The target was a bacterial aminoalkylphosphonate N-acetyltransferase.

Target sequence: MNIYLAQSGDDVLACFEVMHQLRPHLLKEEFIATIREMMAGGYQMAFIKENGLVVSVAGFRVARSLWMGKHLYVDDLVSDQNTRSRGHGDALMAWLTDLAKSQGCRFLHLDSGVQRADAHRFYMKQGMSISCFHFQKSLED

Starting nanobody (VHH), numbered sequentially along the chain: QLQLVESGGGLVQAGGSMRLSCAASRNVKKLFVGWHRQAPGKQRELVAKIRRGRTGYADSVKGRFTISRDNTKNTVYLQMNSLKVEDTAVYYCAAYRLGGDAGYWGQGTQVTVSS

Modelled complex:
């Protein structure tokens, strides 16, 4: 199972249909420009292809904070709902873990919405544990 | 809670026009509001969005569909012109809080474009 980093606009566009399943507010026509802007800020995308189609996508960042040191944060993780394979998420998480280790990261971490019970089970099976609460305040109201 | 009710769907000949309405139970001017559609056997797709004054469209409908909002009526419209058979779908209105999980969805209204 081969995992690729998205580099070209075509790579980014190929990820749209799977990412849209996680982020339904996205428009295909704005996706490349949005991702390129995010990449200028450190965002990266990895993906798995099967039979010429993207079947799983991860969006992530490597960054530093005073609390955690160097760390890898997974912004997005989604596998295509129509594929039969359940190993795509496992493969992406293993790949991200290896990348994080190779770059000297102390932690791999993410946030998952409280309603996503299946995702929570998946992350616990990956050896992750709950470490803190995520607090959010909307500034657009 | 926020309720969204779509109306205006029905049968129309290809090349015709139709206007969909999405009535909201309260003000949605600060929310991201979009029209999605789902044709039989296909995934639901966003075709038009509006947030404050900014709009966006899928390429398949650009130049033919126009999303607009009347904040005095808490209503979002989708004007559909030059309709094609391929536009046949159930059309859903949705409102999102960015940073939140699932948004608010209407029950959908059927649009059928006949040749």
């Amino acid at each position: 199972m081969n995992i690729y980093l998205a580099q070209s606009g075509d790579d980014v566009l190929a990820c749209f249909e799977v990412m849209h399943q996680l982020r339904p507010h996205l428009l295909k026509e704005e996706f490349i420009a949005t991702i390129r802007e995010m990449m200028a800020g450190g965002y990266q995308m990895a993906f798995i292809k099967e039979n010429g189609l993207v079947v799983s996508v991860a969006g992530f960042r490597v960054a530093r904070s005073l609390w955690m040191g160097k760390h890898l944060y997974v912004d997005d993780l989604v596998s295509d709902q129509n594929t039969r394979s359940r190993g795509h998420g496992d493969a992406l998480m293993a790949w991200l873990t290896d990348l994080a280790k190779s770059q000297g990261c102390r932690f791999l971490h993410l946030d998952s919405g409280v309603q996503r019970a299946d995702a929570h089970r998946f992350y616990m099976k990956q050896g992750m544990s709950i470490s803190c609460f995520h607090f959010q305040k909307s500034l657009e109201d | 809670q926020l309720q969204l009710v779509e109306s205006g769907g029905g049968l129309v000949q290809a090349g015709g026009s139709m206007r969909l309405s999405c009535a909201a139970s309260r003000n949605v001017k600060k929310l991201f509001v979009g029209w999605h559609r789902q044709a039989p056997g296909k995934q639901r797709e966003l075709v038009a969005k509006i947030r404050r004054g900014r709009t966006g469209y899928a390429d398949s409908v650009k130049g033919r569909f126009t999303i607009s909002r009347d904040n005095t009526k808490n209503t979002v419209y989708l004007q559909m012109n030059s309709l094609k058979v391929e536009d046949t779908a159930v059309y859903y209105c949705a409102a999102y809080r960015l940073g939140g999980d699932a948004g608010y969805w209407g029950q959908g209204t059927q649009v059928t474009v006949s040749s």

All structures and binding effects described here were computed, not measured.

## Variant 1: F32V

Phe32, in the binder's CDR1, rested against the target's His25. Computationally, the binder carrying F32V bound far more favorably than the starting design. Val32 only grazed His25, while the binder's Asp101 gained contact with the target's Arg116. The smaller side chain may have let the binder settle more comfortably. This variant became the reference, the best design so far and the base for further edits.

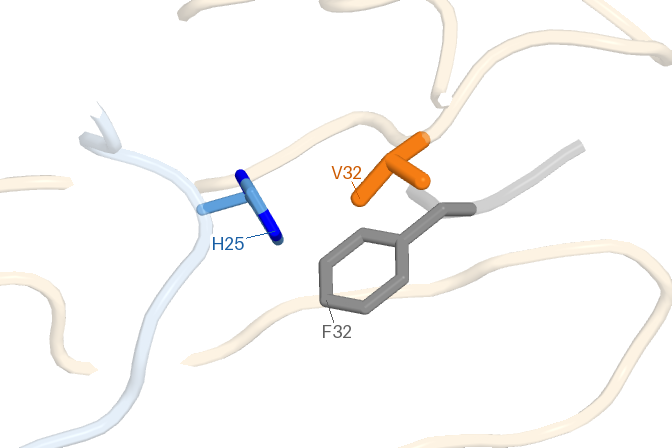
F32V beside the target's His25, with the old side chain in gray, the new one in orange and target residues in blue. Here and below, any dashes link polar atoms that lie close in one sampled model; the text counts only contacts that most of the models share.

## Variant 2: G100Y

Gly100, in CDR3, had no lasting contact with the target. The predicted effect of G100Y on binding was a large loss, and the edit was dropped. The variant could not be placed reliably on the target, so there were no contacts to explain why tyrosine fared poorly in this background.

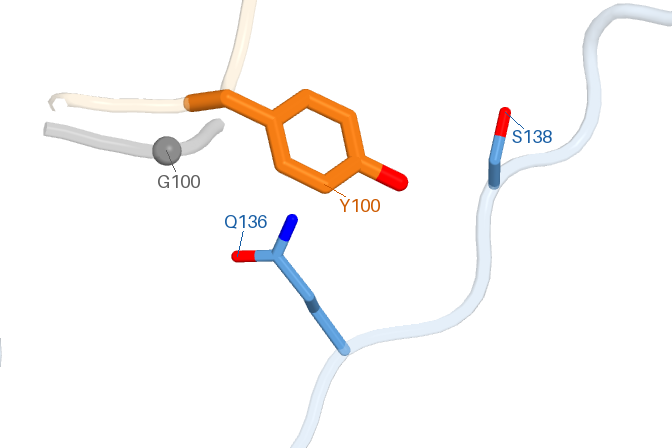
G100Y with the target's Gln136 and Ser138.

## Variant 3: Y57W

Tyr57, in CDR2, brushed the target's Leu27 and Glu29. With Y57W in place, the binder was predicted to fall far short of the reference. Trp57 made the same faint contacts, while the binder's Asp101 came away from the target's Gly113. The larger ring may have disturbed the fit indirectly, though the contacts hardly explain so large a drop. Tyr57 stayed.

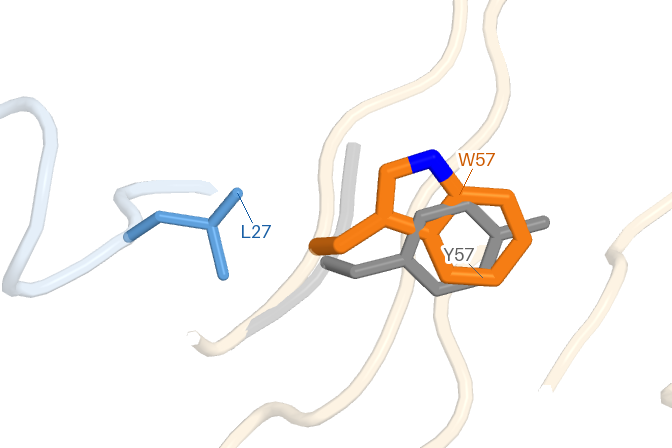
Y57W next to the target's Leu27.

## Variant 4: R52L

Arg52, in CDR2, lay against the target's C-terminal Glu140 and Asp141, hydrogen bonding to their backbone and forming a salt bridge with Glu140. R52L undermined the modelled interaction and was set aside. Leu52 kept only packing against Glu140, and the binder's Asp101 lost contact with the target's Gly113. A leucine side chain offers neither charge nor hydrogen bonds, which probably mattered in this reference.

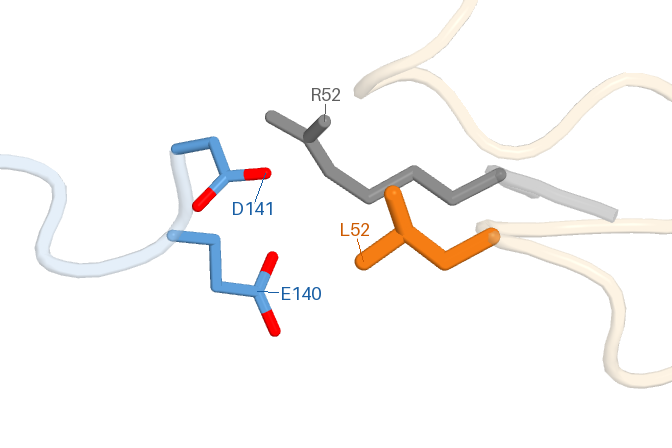
R52L with the target's Glu140 and Asp141.

## Variant 5: K29R+R51D

Lys29, in CDR1, made no consistent target contact, whereas Arg51, in CDR2, formed a salt bridge with the target's Glu140. With K29R+R51D applied, predicted binding was enhanced, and this variant became the reference.

Arg29 just reached the target's Asp141, and Asp51 had no stable partner on the target. The binder also gave up the hydrogen bond from its Arg52 to the Asp141 backbone and the packing of its Asp101 against the target's Arg116. These contacts do not explain the gain. Asp51 might have eased the crowding of positive charge in CDR2, but neither edit was tested alone, so neither can take the credit.

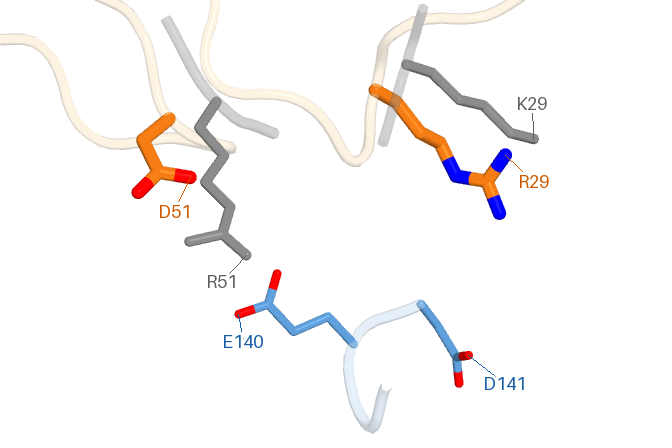
K29R+R51D with the target's Glu140 and Asp141.

## Variant 6: Y96S

Tyr96, in CDR3, sat against the target's Pro24 and His25. As a result of Y96S, computed affinity fell, so tyrosine was retained. Ser96 lost Pro24 and scarcely reached His25, although the binder's Arg54 gained a salt bridge with the target's Glu140. Serine was probably too small to cover the surface formed by the proline and histidine rings.

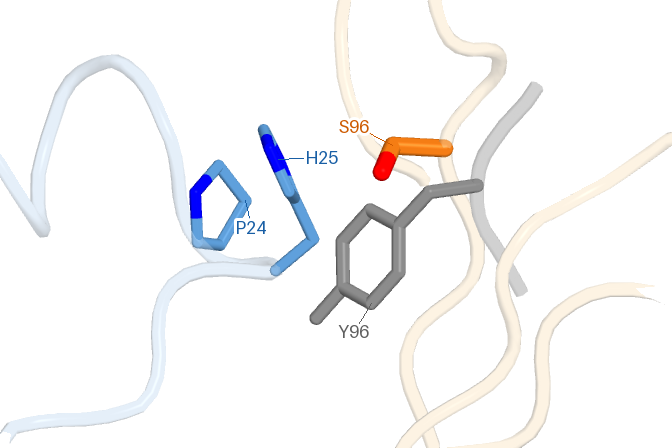
Y96S beside the target's Pro24 and His25.

## Variant 7: R52M

In the current reference, the binder's Arg52 leaned on the target's Glu140 and paired with its charge. In the calculations, the binder carrying R52M bound comparably to the reference, which was kept. Met52 preserved the packing without the salt bridge, and the binder's Arg54 formed its own bridge to Glu140. That neighboring arginine may have compensated, or the charge at position 52 may have mattered little in this background.

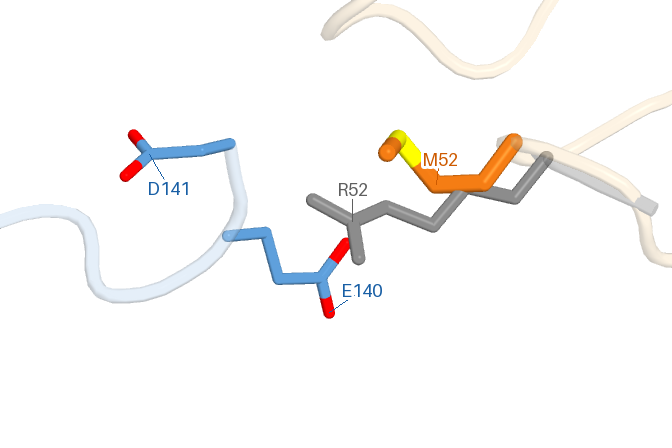
R52M near the target's Glu140 and Asp141.

## Variant 8: K30A+Y96F

Lys30, in CDR1, contacted the target's Asp141, and the binder's Tyr96 covered the target's Pro24 and His25. The prediction for K30A+Y96F was essentially no change in binding, and neither edit was carried forward. Ala30 only skimmed the target's Glu140, while Phe96 kept the packing that tyrosine had made. Both the lysine and the tyrosine hydroxyl seemed dispensable, though opposing effects could have cancelled.

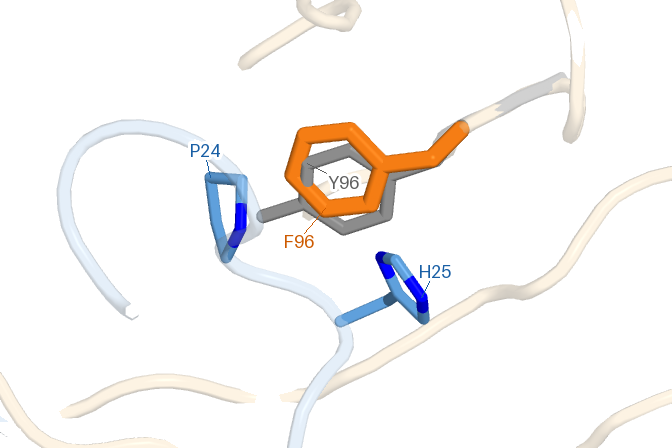
Y96F against the target's Pro24 and His25.

## Variant 9: R52L

This edit again removed the packing and salt bridge between the binder's Arg52 and the target's Glu140, now with K29R+R51D present. With R52L in place, the binder roughly matched the reference in predicted binding, and the reference stood. Leu52 made only marginal contact with Glu140. Since the same edit had been costly in variant 4, K29R+R51D had apparently reduced the binder's reliance on Arg52, perhaps because its bond to the target's Asp141 was already gone.

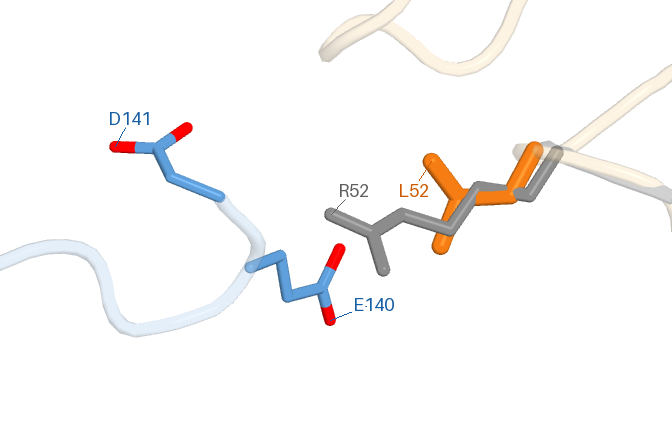
R52L alongside the target's Glu140 and Asp141.

## Variant 10: Y96H

Here a smaller, more polar ring replaced the binder's Tyr96, which had lain across the target's Pro24 and His25. Y96H left the modelled interaction largely undisturbed and was not adopted. His96 packed against Pro24 alone, and the binder's Asp101 regained contact with the target's Arg116. Unlike serine, histidine probably had enough bulk to cover the proline.

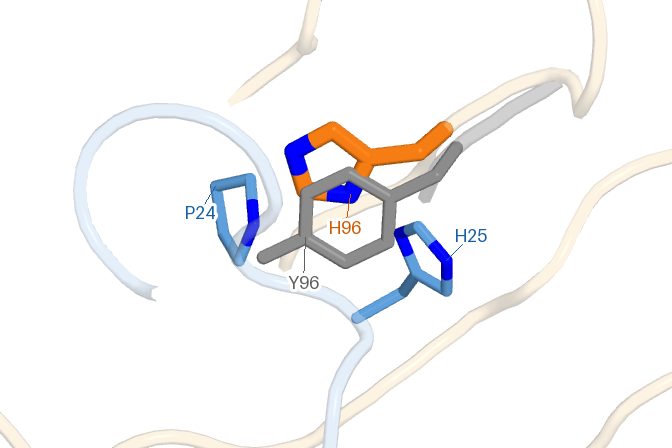
Y96H with the target's Pro24 and His25.

## Variant 11: D101Q

Asp101, in CDR3, nestled against the target's Gly113 and Gln115 and made a backbone hydrogen bond to its Arg116. With D101Q applied, binding was expected to be reduced, so aspartate stayed. Gln101 held on to Gln115 only. A short, acidic side chain probably suited this arginine-bearing target loop better than a longer, neutral one.

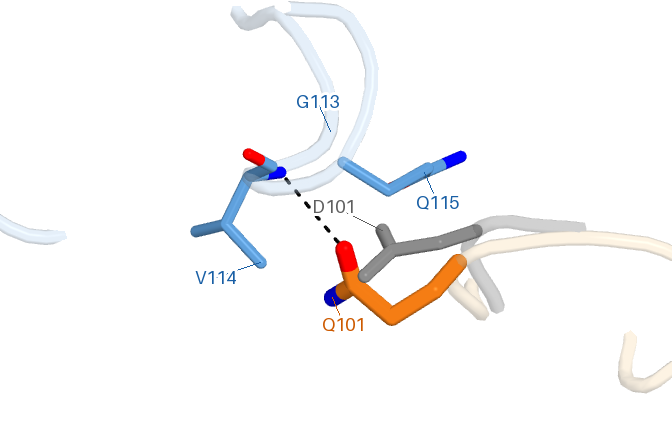
D101Q beside the target's Gly113, Val114 and Gln115.

## Variant 12: R52D

This edit reversed the charge of the binder's Arg52, the salt-bridge partner of the target's Glu140. As a result of R52D, predicted affinity was neither clearly gained nor lost, and the reference was unchanged. Asp52 had no persistent contact with the target. Together with the methionine and leucine results, this suggested that position 52 contributed little once K29R+R51D was present.

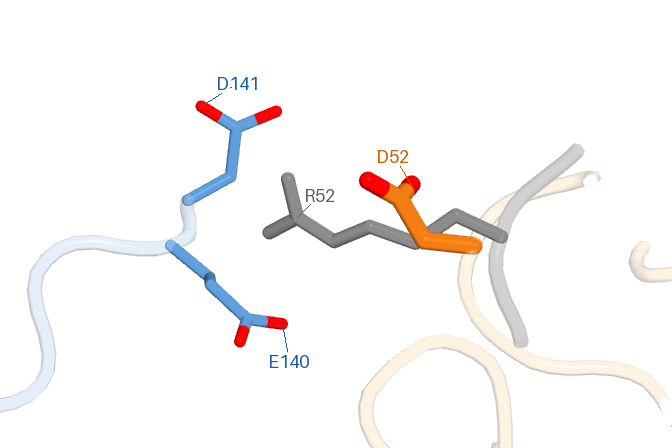
R52D with the target's Glu140 and Asp141.

## Variant 13: Y96I+G99Q

Within CDR3, Tyr96 met the target's Pro24 and His25, and Gly99 hydrogen bonded through its backbone to the target's Gln136. Computationally, the binder carrying Y96I+G99Q bound less favorably than the reference, and the pair was discarded.

Ile96 still covered Pro24 and His25. Gln99 lay against Gln136 without the hydrogen bond, and the binder's Ala102 picked up contact with the target's Gln115. The missing bond is a plausible cause, because glycine permits backbone shapes that other residues resist, but the branched isoleucine could also have contributed.

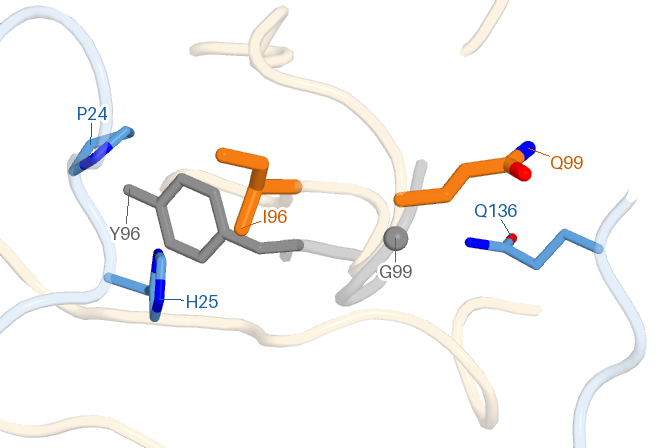
Y96I+G99Q with the target's Pro24, His25 and Gln136.

## Variant 14: Y57P

The binder's Tyr57 made only light contact with the target's Leu27 and Glu29. The computed result for Y57P was a large loss of binding, and the edit went no further. No dependable binding pose emerged. Proline restricts the backbone and removes an amide hydrogen, so it may have distorted this end of CDR2. Given that tryptophan also fared badly, Tyr57 may have had a structural role.

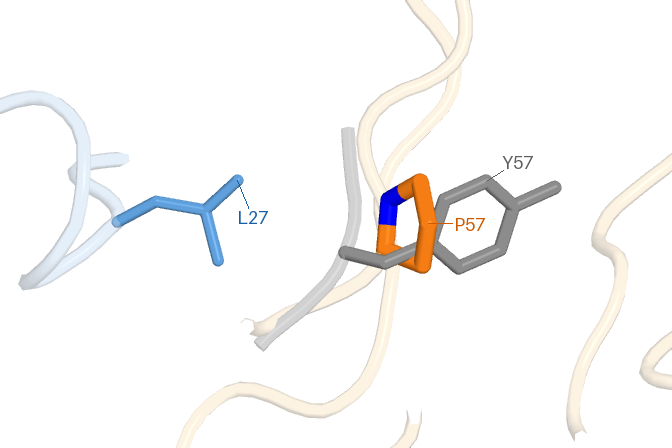
Y57P near the target's Leu27, with the variant laid onto the earlier design's pose.

## Variant 15: G56Y

Gly56, in CDR2, lay just within reach of the target's Leu27 and Glu30. With G56Y in place, the binder underperformed the reference in predicted binding, so glycine was kept.

Tyr56 packed against Leu27 and hydrogen bonded to the target's Glu29, but the binder shifted position. Its framework residues His36, Gln43 and Ala94 now met the target's His20, Glu17 and Pro24, respectively. Meanwhile its Leu46 left the target's His25, its Lys49 lost a salt bridge with Glu30, and its Arg52 no longer rested on Glu140. Making room for the ring apparently cost more than the new contacts returned.

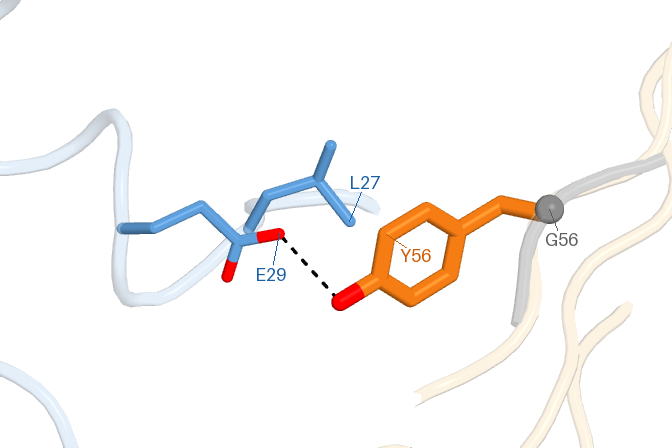
G56Y with the target's Leu27 and Glu29, the old binder laid onto the new pose.

## Variant 16: Y96L

This edit removed the aromatic ring with which the binder's Tyr96 contacted the target's Pro24 and His25. Y96L left the predicted interaction about as strong as before and was not taken up. Leu96 packed against both residues, suggesting that this patch needed adequate bulk more than aromaticity.

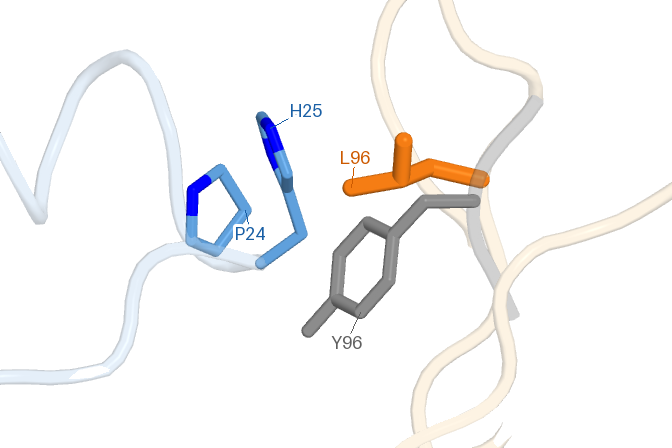
Y96L against the target's Pro24 and His25.

## Variant 17: G100Y

The binder's Gly100 still had no regular partner on the target. With G100Y applied, modelled binding was enhanced, and this variant became the reference. Tyr100 lay against the target's Gln136, and the binder's Asp101 gained a salt bridge with the target's Arg23, both of which plausibly helped.

The same edit had caused a large predicted loss in variant 2, and the backgrounds differed only by K29R+R51D. That pair may have changed how the binder sat enough to accommodate the ring, although the contacts do not establish a mechanism.

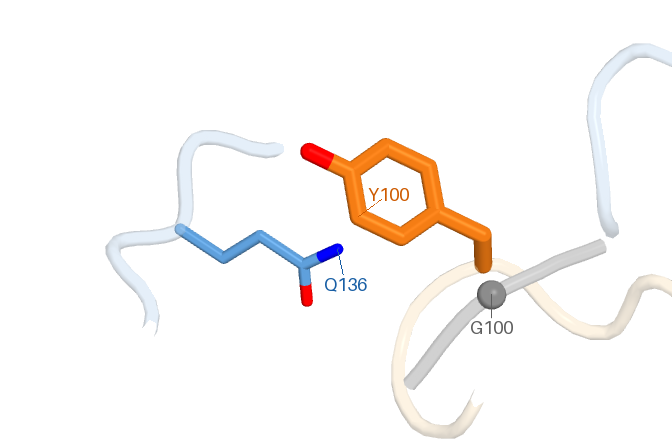
G100Y beside the target's Gln136.

## Variant 18: K30R+G53D

Lys30, in CDR1, now only grazed the target's Glu140, and Gly53, in CDR2, had no sustained target contact. As a result of K30R+G53D, computed affinity hardly moved, and the pair was left out. Arg30 brushed the target's Glu140 and Asp141, while Asp53 found no steady partner. Both positions were probably too peripheral to matter much.

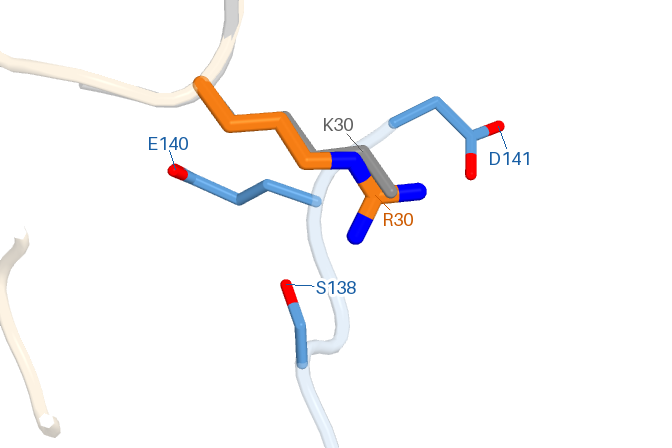
K30R with the target's Ser138, Glu140 and Asp141.

## The final design and what the target favors

The best design was variant 17, carrying K29R+F32V+R51D+G100Y. It was predicted to bind far better than the starting nanobody, and its interface was modelled with confidence.

Final sequence: QLQLVESGGGLVQAGGSMRLSCAASRNVRKLVVGWHRQAPGKQRELVAKIDRGRTGYADSVKGRFTISRDNTKNTVYLQMNSLKVEDTAVYYCAAYRLGYDAGYWGQGTQVTVSS

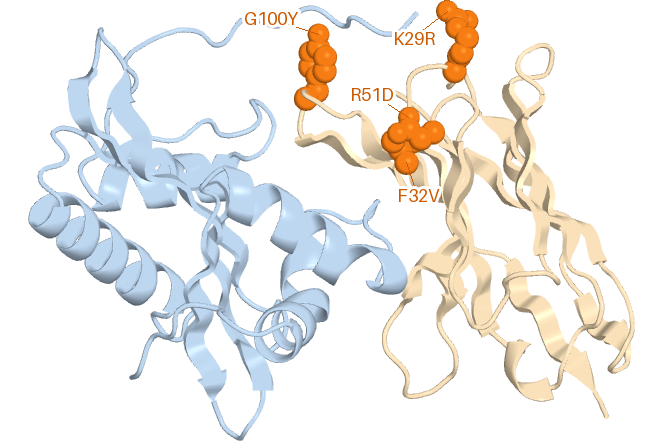
The whole final complex, with the target in pale blue, the binder in pale orange and the side chains that differ from the start as orange spheres.

The predictions favored a largely nonpolar binder surface over the target's Pro24, His25 and Leu27, supplied by Val32, Tyr96 and Leu98 together with the framework's His36, Leu46 and Trp105. Binder position 32 did much better with valine than with phenylalanine. Position 96 appeared to need bulk, with leucine and histidine serving about as well as tyrosine.

In CDR3, the favored arrangement was Gly99 for its backbone bond to the target's Gln136, Tyr100 for packing against the same residue, and a short, acidic Asp101 for salt bridges with the target's Arg23 and Arg116. Tyr100 helped only with K29R+R51D present, so those edits are best kept together.

In CDR2, Lys49 paired with the target's Glu30 and bonded to the backbone of its His25, while the framework's Asp59 made a backbone bond to the target's Glu29; neither binder position was edited. The binder's Arg52 and Arg54 paired with the target's Glu140, although position 52 tolerated even a charge reversal after K29R+R51D.

The predictions argued against shrinking binder position 96 to serine, swapping Asp101 for glutamine, combining Y96I with G99Q, or placing a bulky ring at position 56, and especially against replacing Tyr57 with tryptophan or proline, however slight its contact with the target looked.